# Tuning a helical minibinder against a DUF4446 protein

The target is a DUF4446 domain-containing protein from the Parcubacteria group, and the sequence here may be just one domain of it. The site is a largely hydrophobic surface of beta strands, bordered by polar side chains and loops.

Target sequence: MGIFKREKPAEVSSKELVRRVLELEAKLEQTNEELNGLKKHMQGALSRVGITRFNPFREIGGDQSFSIALLDDRRNGVVITSYYGREHRIYAKAIQNGVSEHELTEEEKEAVNQAIGKAK

The starting minibinder, with 87 residues and four helices: GDEDEALLEALNEEYEFDSDDDDDDDDDKKQFELMFKIMIKIAKAASNGKNEEALELLMELVNLPKDGGMKESAEALQSVPKILLNQ

Modelled complex:
Amino acid sequence: MGIFKREKPAEVSSKELVRRVLELEAKLEQTNEELNGLKKHMQGALSRVGITRFNPFREIGGDQSFSIALLDDRRNGVVITSYYGREHRIYAKAIQNGVSEHELTEEEKEAVNQAIGKAK
Amino acid sequence: GDEDEALLEALNEEYEFDSDDDDDDDDDKKQFELMFKIMIKIAKAASNGKNEEALELLMELVNLPKDGGMKESAEALQSVPKILLNQ
Repeated sequence: MGIFKREKPAEVSSKELVRRVLELEAKLEQTNEELNGLKKHMQGALSRVGITRFNPFREIGGDQSFSIALLDDRRNGVVITSYYGREHRIYAKAIQNGVSEHELTEEEKEAVNQAIGKAK
Repeated sequence: GDEDEALLEALNEEYEFDSDDDDDDDDDKKQFELMFKIMIKIAKAASNGKNEEALELLMELVNLPKDGGMKESAEALQSVPKILLNQ
């Protein structure tokens, strides 16, 4: 369909306006359906969560470090670890099919296993 | 569930950050605090079954600027949308 950027107002008939409105409504409906499909796919992606709290240093305070696993039903996602101590650091490792290319700490493995075992 | 929410609330209450450290101009400390707060919100939303909210917050975390010692973690975070969308 060739749509020009500008129109001659006096030459646009009521039939042409109705046709254009119907066409725009159809395109909007199609776009909304595609957006909703993507949203549903991504919303299912964060259905599984696991959380483990730990203290890598036993000097002061309680367990203030933690690992969070966020996985979809295919066991894809991420594990994120926040360290509280002499340094404040955040680490993230990608998870594909329940495994990572990087070695997981025991706390990260526990968080991932919790996420895998939780039903939505 | 309820146990996860109590754990997350305890973590949020135990973490205190000094926001008056302007002389260092240390963006790493400010970035850590922001990422930590977002991580807690993600975990709370996901634990309560608010998957749309958790996804929006995760995307916010993914889009934050990350430099220096966060480079490897930034790469892992940036791969998450592709992994979740790949069937």

All structures and binding changes below are computational predictions, not experimental observations. Each mutant is built on the current lead, meaning the best design so far, and compared with it.

## Helix 2 over target Phe66, and the flanking helices

Mutant 1 changes binder Glu14 to Lys and Phe36 to Tyr, and is predicted to be harmful. Glu14, on helix 1, forms a salt bridge with target Arg53, whereas Lys keeps only the contact with target Gln64. Tyr36, on helix 2, still rests on target Phe66 and also reaches Ser82. Putting a positive charge near an arginine is a plausible cause, though the added hydroxyl may contribute.

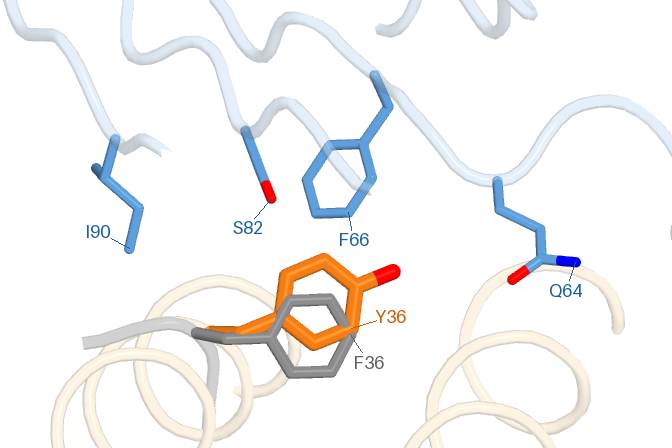
Binder Phe36 to Tyr, with the old side chain in gray, the new one in orange, and target Gln64, Phe66, Ser82 and Ile90 in blue. Each close-up shows one of several predicted models, with close polar atoms joined by dashes; a bond that most other predictions lack is treated as absent in the text.

Mutant 2, Phe36 to Met with Leu77 to Val, is also predicted to be harmful. In the current lead, Phe36 meets target Phe66, while Leu77 on helix 4 covers target Ile80 and Ala92. The mutant cannot be placed reliably on the target, so looser packing at these spots is only an inference.

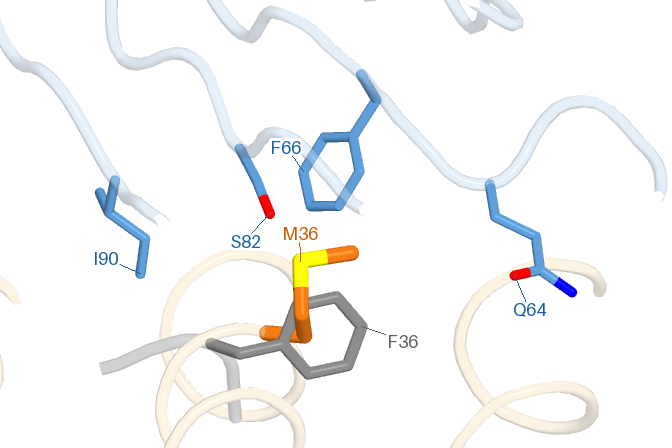
Binder Phe36 to Met, beside target Gln64, Phe66, Ser82 and Ile90.

Mutant 3 pairs Glu14 to Tyr with Ala76 to Trp, a combination predicted to be very harmful. No dependable complex emerges. Tyr cannot reproduce the salt bridge to target Arg53, and Trp may be too bulky where Ala76 lies against target Ala92 and Lys93.

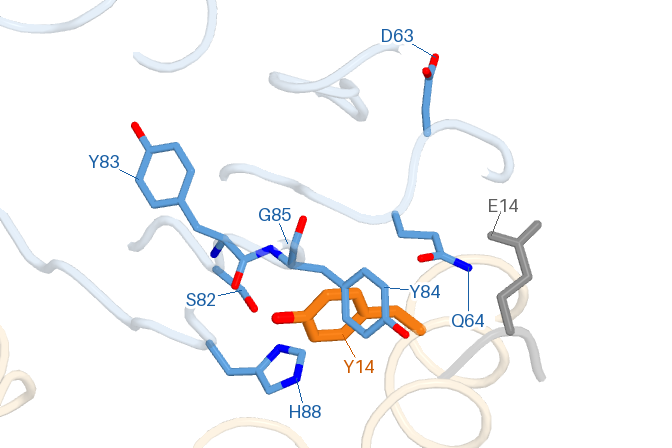
Binder Glu14 to Tyr, overlaid on the current lead's pose near target Asp63, Gln64 and Tyr84.

Changing Phe36 to Val and Ala54 to Lys, in mutant 4, is predicted to be harmful. The new contacts are uncertain. Val is short and a poorer helix former, so it may fail to reach target Phe66, while Lys brings a charge to a helix 3 position that only grazes target Leu46.

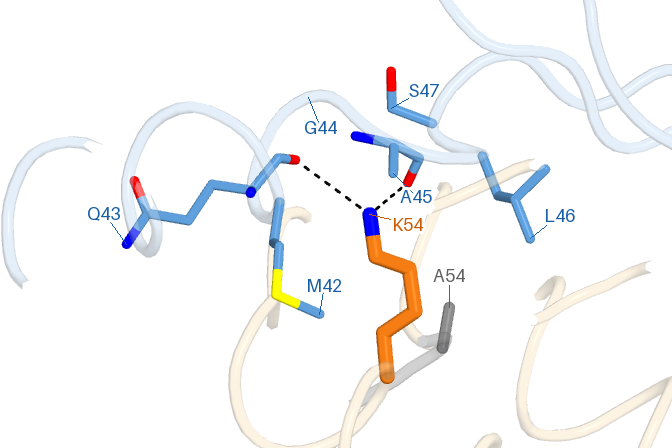
Binder Ala54 to Lys, alongside the target stretch from Met42 to Ser47.

For mutant 5, Ile83 to Ser and Gln87 to Leu, the predicted effect is harmful. Ile83 lies against target Asn76 and Gln96, whereas the terminal Gln87 has no lasting partner. Ser probably gives up useful packing, but there is no trustworthy pose to check this against.

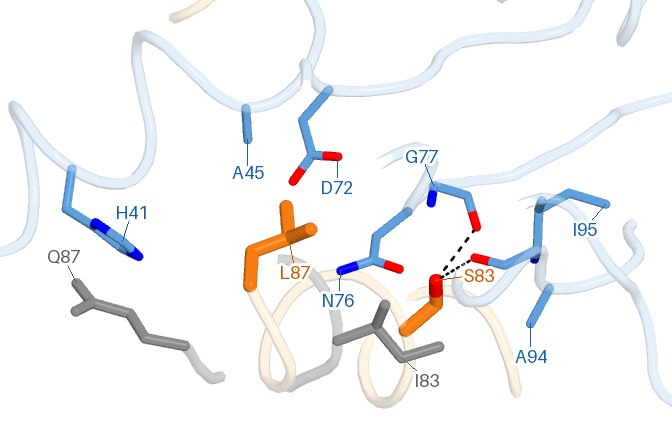
Binder Ile83 to Ser and Gln87 to Leu, with target His41, Asp72, Asn76 and Ile95.

Mutant 6 takes Phe36 to Pro and Ala43 to Leu, and is predicted to be severely harmful. These helix 2 positions normally face target Phe66 and Ile68, respectively. Pro removes a backbone hydrogen bond donor and could distort the helix, and Leu may overfill the space of a methyl group. The binding mode is unresolved, so either could be responsible.

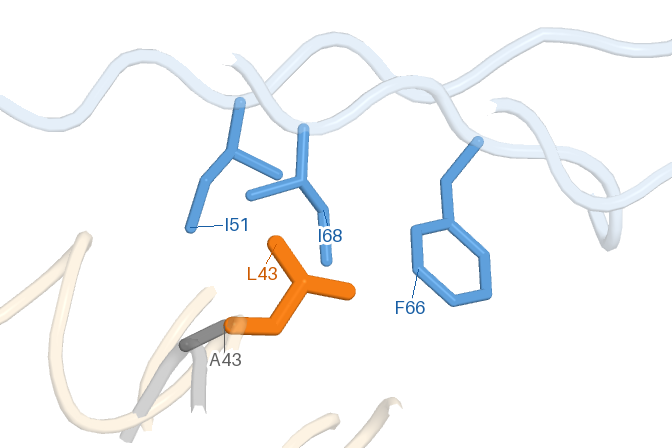
Binder Ala43 to Leu, superimposed on the current lead's pose with target Ile51, Phe66 and Ile68.

Leu7 to Glu and Phe32 to Leu make up mutant 7, which is predicted to be very harmful. Leu7 ordinarily sits against target Ile51 and Arg53, and Phe32 spans target His88, Arg89 and Ile90. With no credible placement for the mutant, a reasonable guess is that a carboxylate suits the isoleucine poorly and Leu covers less surface than the ring.

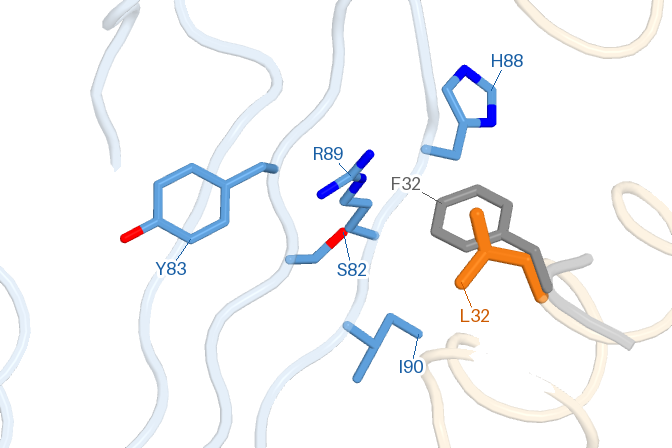
Binder Phe32 to Leu, next to target His88, Arg89 and Ile90.

## Around target Ile90 and the loop at Ala45

Mutant 8 changes Met39 to Thr and Pro65 to Met, and is predicted to be very helpful. Met39 contacts target Phe66, Ile80 and Ile90, and the smaller Thr keeps Phe66 and Ile80. Pro65, on helix 3, has no stable target contact, while Met brushes target Ile90, Tyr91 and Ala92.

On helix 4, binder Ala76 picks up target Ala94 and binder Leu77 picks up target Val78. Some contacts disappear, including the hydrogen bond from binder Ser73 to the backbone of target Ile90, so the contacts alone hardly explain so large a gain. Removing a helical proline may help the binder settle, but neither mutation is tested alone. Both carry forward in the new current lead.

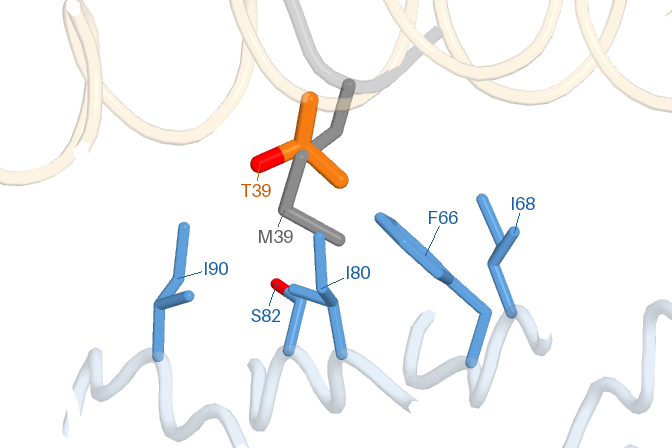
Binder Met39 to Thr, among target Phe66, Ile68, Ile80 and Ile90.

Mutant 9, Tyr15 to Ala plus Asn51 to His, is predicted to be harmless but no improvement. Ala gives up the tyrosine's packing against target Gln64 and Tyr84 and its hydrogen bond to the Gln64 backbone. His51 trades a hydrogen bond to the backbone of target Ala45 for contact with target Gln43, Gly44 and Ser47. The effects may be small or may cancel, and neither mutation is kept.

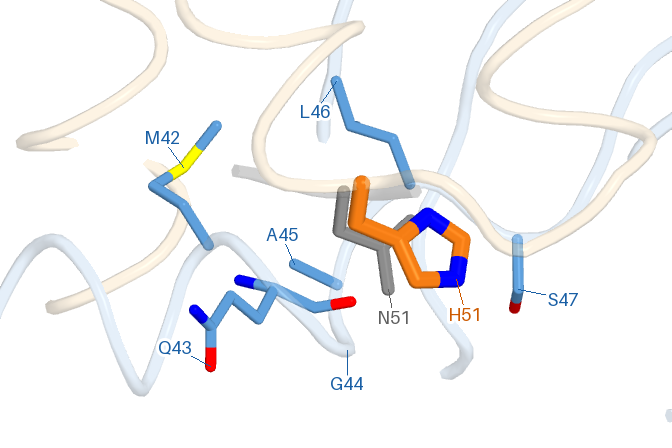
Binder Asn51 to His, near target Gln43, Gly44, Ala45 and Ser47.

With Ala76 to Gln and Leu84 to Phe, mutant 10 is predicted to be essentially neutral. Gln76 adds hydrogen bonds to target His102 and the Ala94 backbone. Phe84 retains the leucine's target neighbours, Ala45, Leu46, Asp72 and Asn76, and adds Gly77. However, binder Leu55 and Leu85 lose target Met42, and hydrogen bonds that merely replace those to water may gain little. The current lead stays.

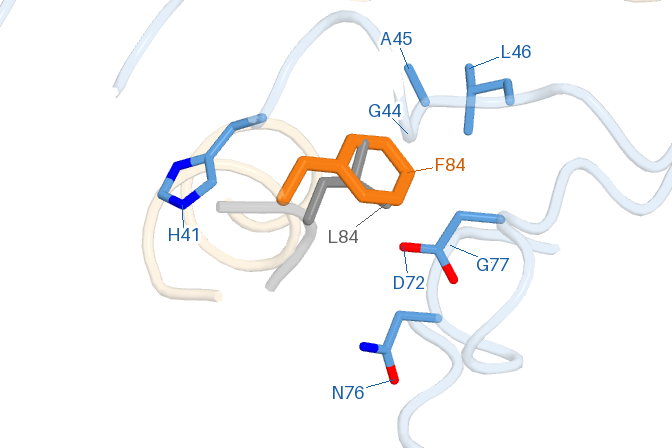
Binder Leu84 to Phe, with target Ala45, Leu46, Asp72, Asn76 and Gly77.

Mutant 11 changes Asp4 to Glu and Asn51 to Asp, and is predicted to be harmless, with no real gain. Glu4 preserves the salt bridge to target Lys118 and the packing against Ile51. Asp51 still hydrogen bonds to the backbone of target Ala45, and now to that of Gly44 too. These similar side chains seem to do similar jobs, and neither is adopted.

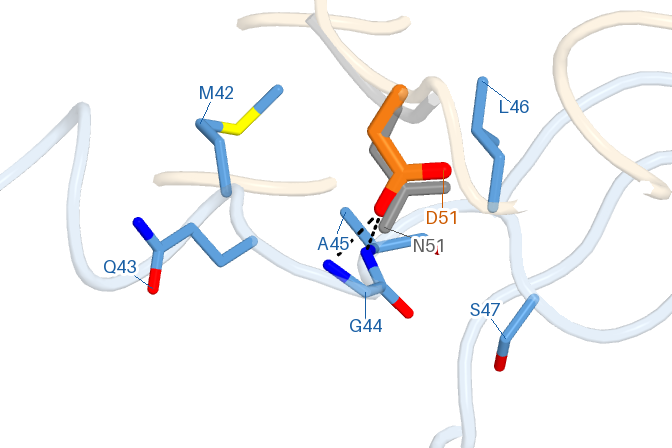
Binder Asn51 to Asp, beside target Gly44, Ala45 and Leu46.

## Helix 1 along target Ile51 and Arg53, and neighbouring contacts

Leu11 to Ile with Phe36 to Leu, mutant 12, is predicted to be harmless and leaves the current lead in place. Ile11 maintains contact with target Arg53 and Phe66, and Leu36 still reaches that phenylalanine, although binder Ile40 loses it. In this background at least, position 36 apparently needs no aromatic ring. That is a reason for caution in blaming position 36 alone for the earlier losses.

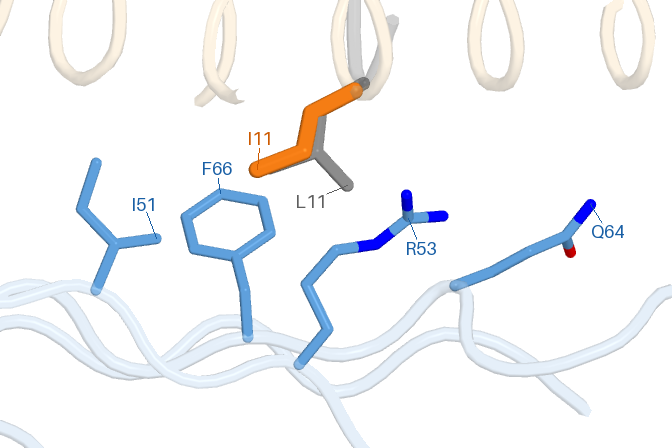
Binder Leu11 to Ile, facing target Ile51, Arg53, Gln64 and Phe66.

Mutant 13 combines Ile40 to Asn and Ile83 to Thr, and is predicted to be strongly harmful. Asn40 remains against target Phe66, offering a polar amide to a nonpolar ring. Thr83 lets go of target Asn76 and Gln96. The binder also shifts, so that its Asp4 and Leu7 leave target Ile51 and the salt bridge to target Lys118 breaks. The isoleucines may help hold the overall orientation.

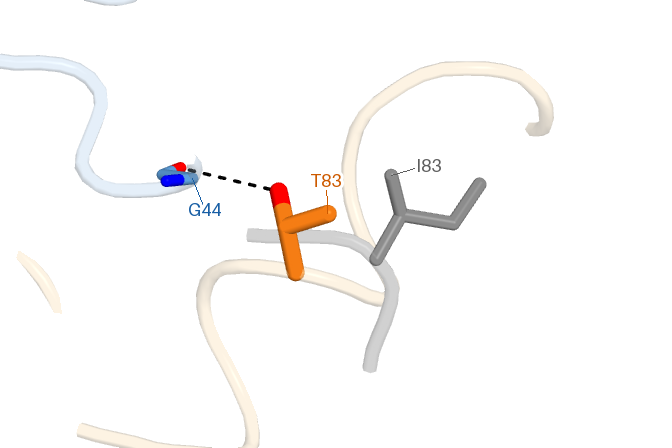
Binder Ile83 to Thr, with the old binder overlaid on the new pose and target Gly44 drawn.

In mutant 14, Leu8 to Met and Asn51 to His are together predicted to be harmful. Met8 keeps the contact with target Ile51, and His51 again exchanges its hydrogen bond for packing against target Gln43, Gly44 and Ser47. Binder Asp4 loses target Ile51, and binder Leu55 loses target Leu46. Flexible Met may seat helix 1 less well, though the contacts do not single out a cause.

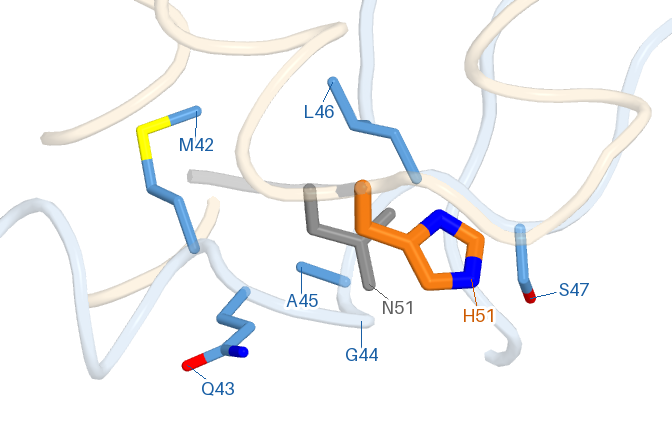
Binder Asn51 to His, along target Met42 through Ser47.

Mutant 15, Leu11 to Tyr and Leu58 to Thr, is predicted to be harmful. Tyr11 keeps target Arg53 and Phe66 and adds Gln64, but Thr58 loses the leucine's light contact with target Leu46, Val78 and Ile80. Binder Asp4 and Leu55 lose the same partners as in mutant 14. The larger ring may nudge helix 1, or Thr may weaken packing around helix 3.

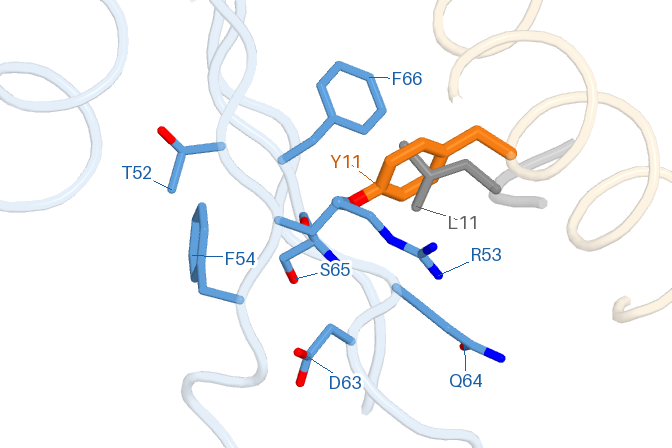
Binder Leu11 to Tyr, near target Arg53, Gln64 and Phe66.

Changing Leu11 to Arg and Glu14 to Lys gives mutant 16, predicted to be very harmful. Arg11 leaves target Arg53 and Phe66 and only skims Gln64, while Lys14 forfeits the salt bridge and finds no steady partner. Binder Asp4 and Leu7 also come off target Ile51. Repulsion from target Arg53, together with lost hydrophobic packing, is the likely explanation.

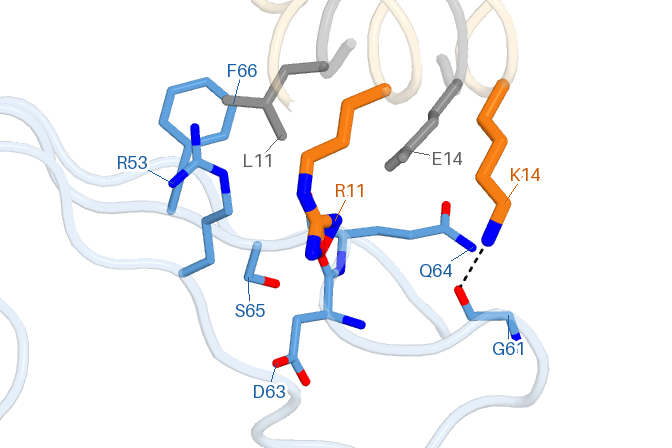
Binder Leu11 to Arg and Glu14 to Lys, with target Arg53, Asp63, Gln64 and Phe66.

## The surface around target Leu46

Mutant 17 takes Leu77 to Glu and Leu84 to Ala, and is predicted to be severely harmful. In the current lead, Leu77 covers target Val78, Ile80 and Ala92, and Leu84 nestles among target Ala45, Leu46, Asp72 and Asn76. No reliable bound arrangement is found. A charge on the nonpolar patch and a shortened side chain by the loops could both loosen helix 4.

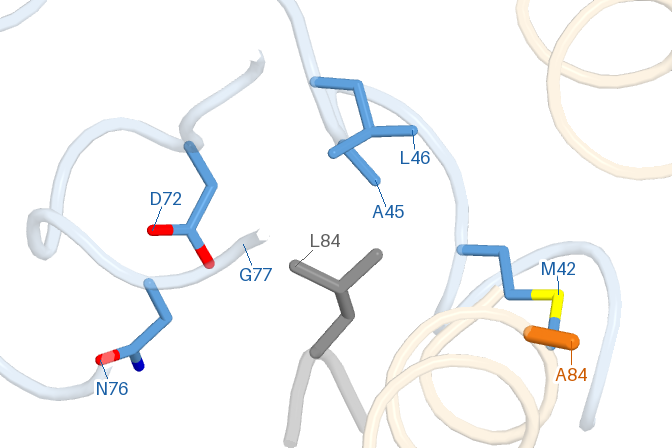
Binder Leu84 to Ala, overlaid on the current lead's pose among target Ala45, Leu46, Asp72 and Asn76.

Mutant 18, Ala46 to Val with Asn51 to His, is predicted to be helpful. Binder Ala46 only just reaches target Leu46, Val49 and Leu70, whereas Val sits against all of them and Ser47. His51 now lies against target Ala45 and Ser47 and hydrogen bonds to the Leu46 backbone. Binder Ile42 regains target Leu70, although the salt bridge to target Lys118 goes, as do binder Leu55's contacts with target Met42 and Leu46.

Since His51 brings no gain alongside its earlier partners, Val filling a hydrophobic gap is an attractive explanation. But His makes different contacts here, so the benefit may be shared. Both mutations are kept.

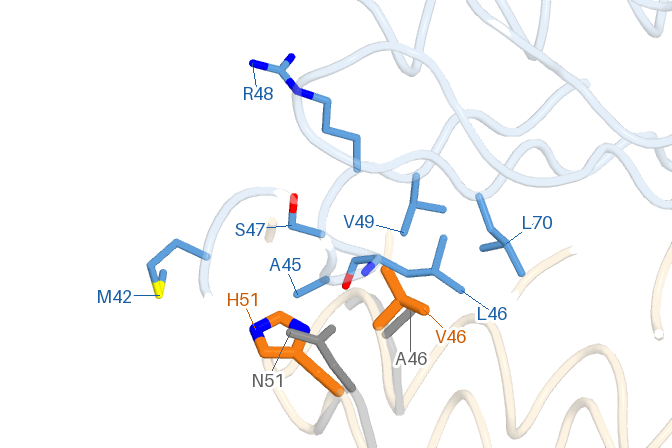
Binder Ala46 to Val and Asn51 to His, with target Ala45, Leu46, Ser47, Val49 and Leu70.

## The interface as a whole

The best design is mutant 18, predicted to bind far better than the start. It carries Met39 to Thr, Ala46 to Val, Asn51 to His and Pro65 to Met.

Its sequence: GDEDEALLEALNEEYEFDSDDDDDDDDDKKQFELMFKITIKIAKAVSNGKHEEALELLMELVNLMKDGGMKESAEALQSVPKILLNQ

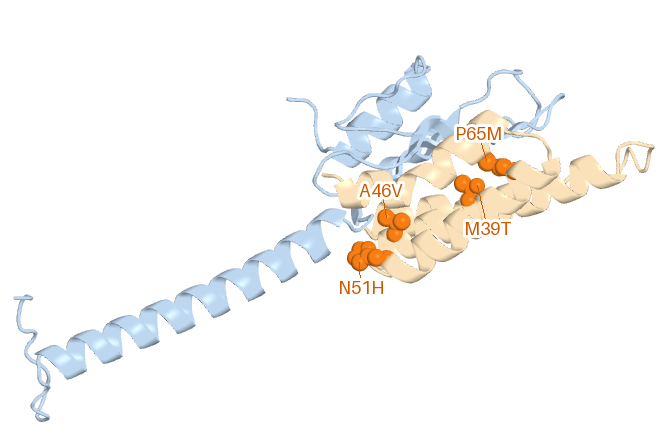
The final complex, with the target in pale blue, the binder in pale orange and the side chains that differ from the start as orange spheres.

The predictions favor a broad, mostly hydrophobic binder face with side chains sized to the strands. On helix 1, that means aliphatic residues at 7, 8 and 11 along target Ile51, Arg53 and Phe66, with Glu14 opposite the arginine. On helix 2, it means Phe32 by target Ile90, Phe or Leu at 36 and Ile40 against target Phe66, and a small Ala43 over target Ile68. Helix 4 contributes nonpolar Leu77 over target Val78 and Ile80, with Ile83 and Leu or Phe at 84 by the loops.

The predicted gains come in pairs: compact Thr39 with Met replacing Pro65, and gap-filling Val46 with a His51 that hydrogen bonds to the target backbone. Binder positions 4, 15 and 76 tolerate some change without evident benefit.

Because the mutations all come two at a time, single-position preferences remain inferences. Within that limit, the predictions favor avoiding positive charge near target Arg53, proline within helix 2, large side chains such as Leu at 43 or Trp at 76, and polar or much smaller replacements for binder Leu7, Leu11, Ile40, Leu77, Ile83 and Leu84.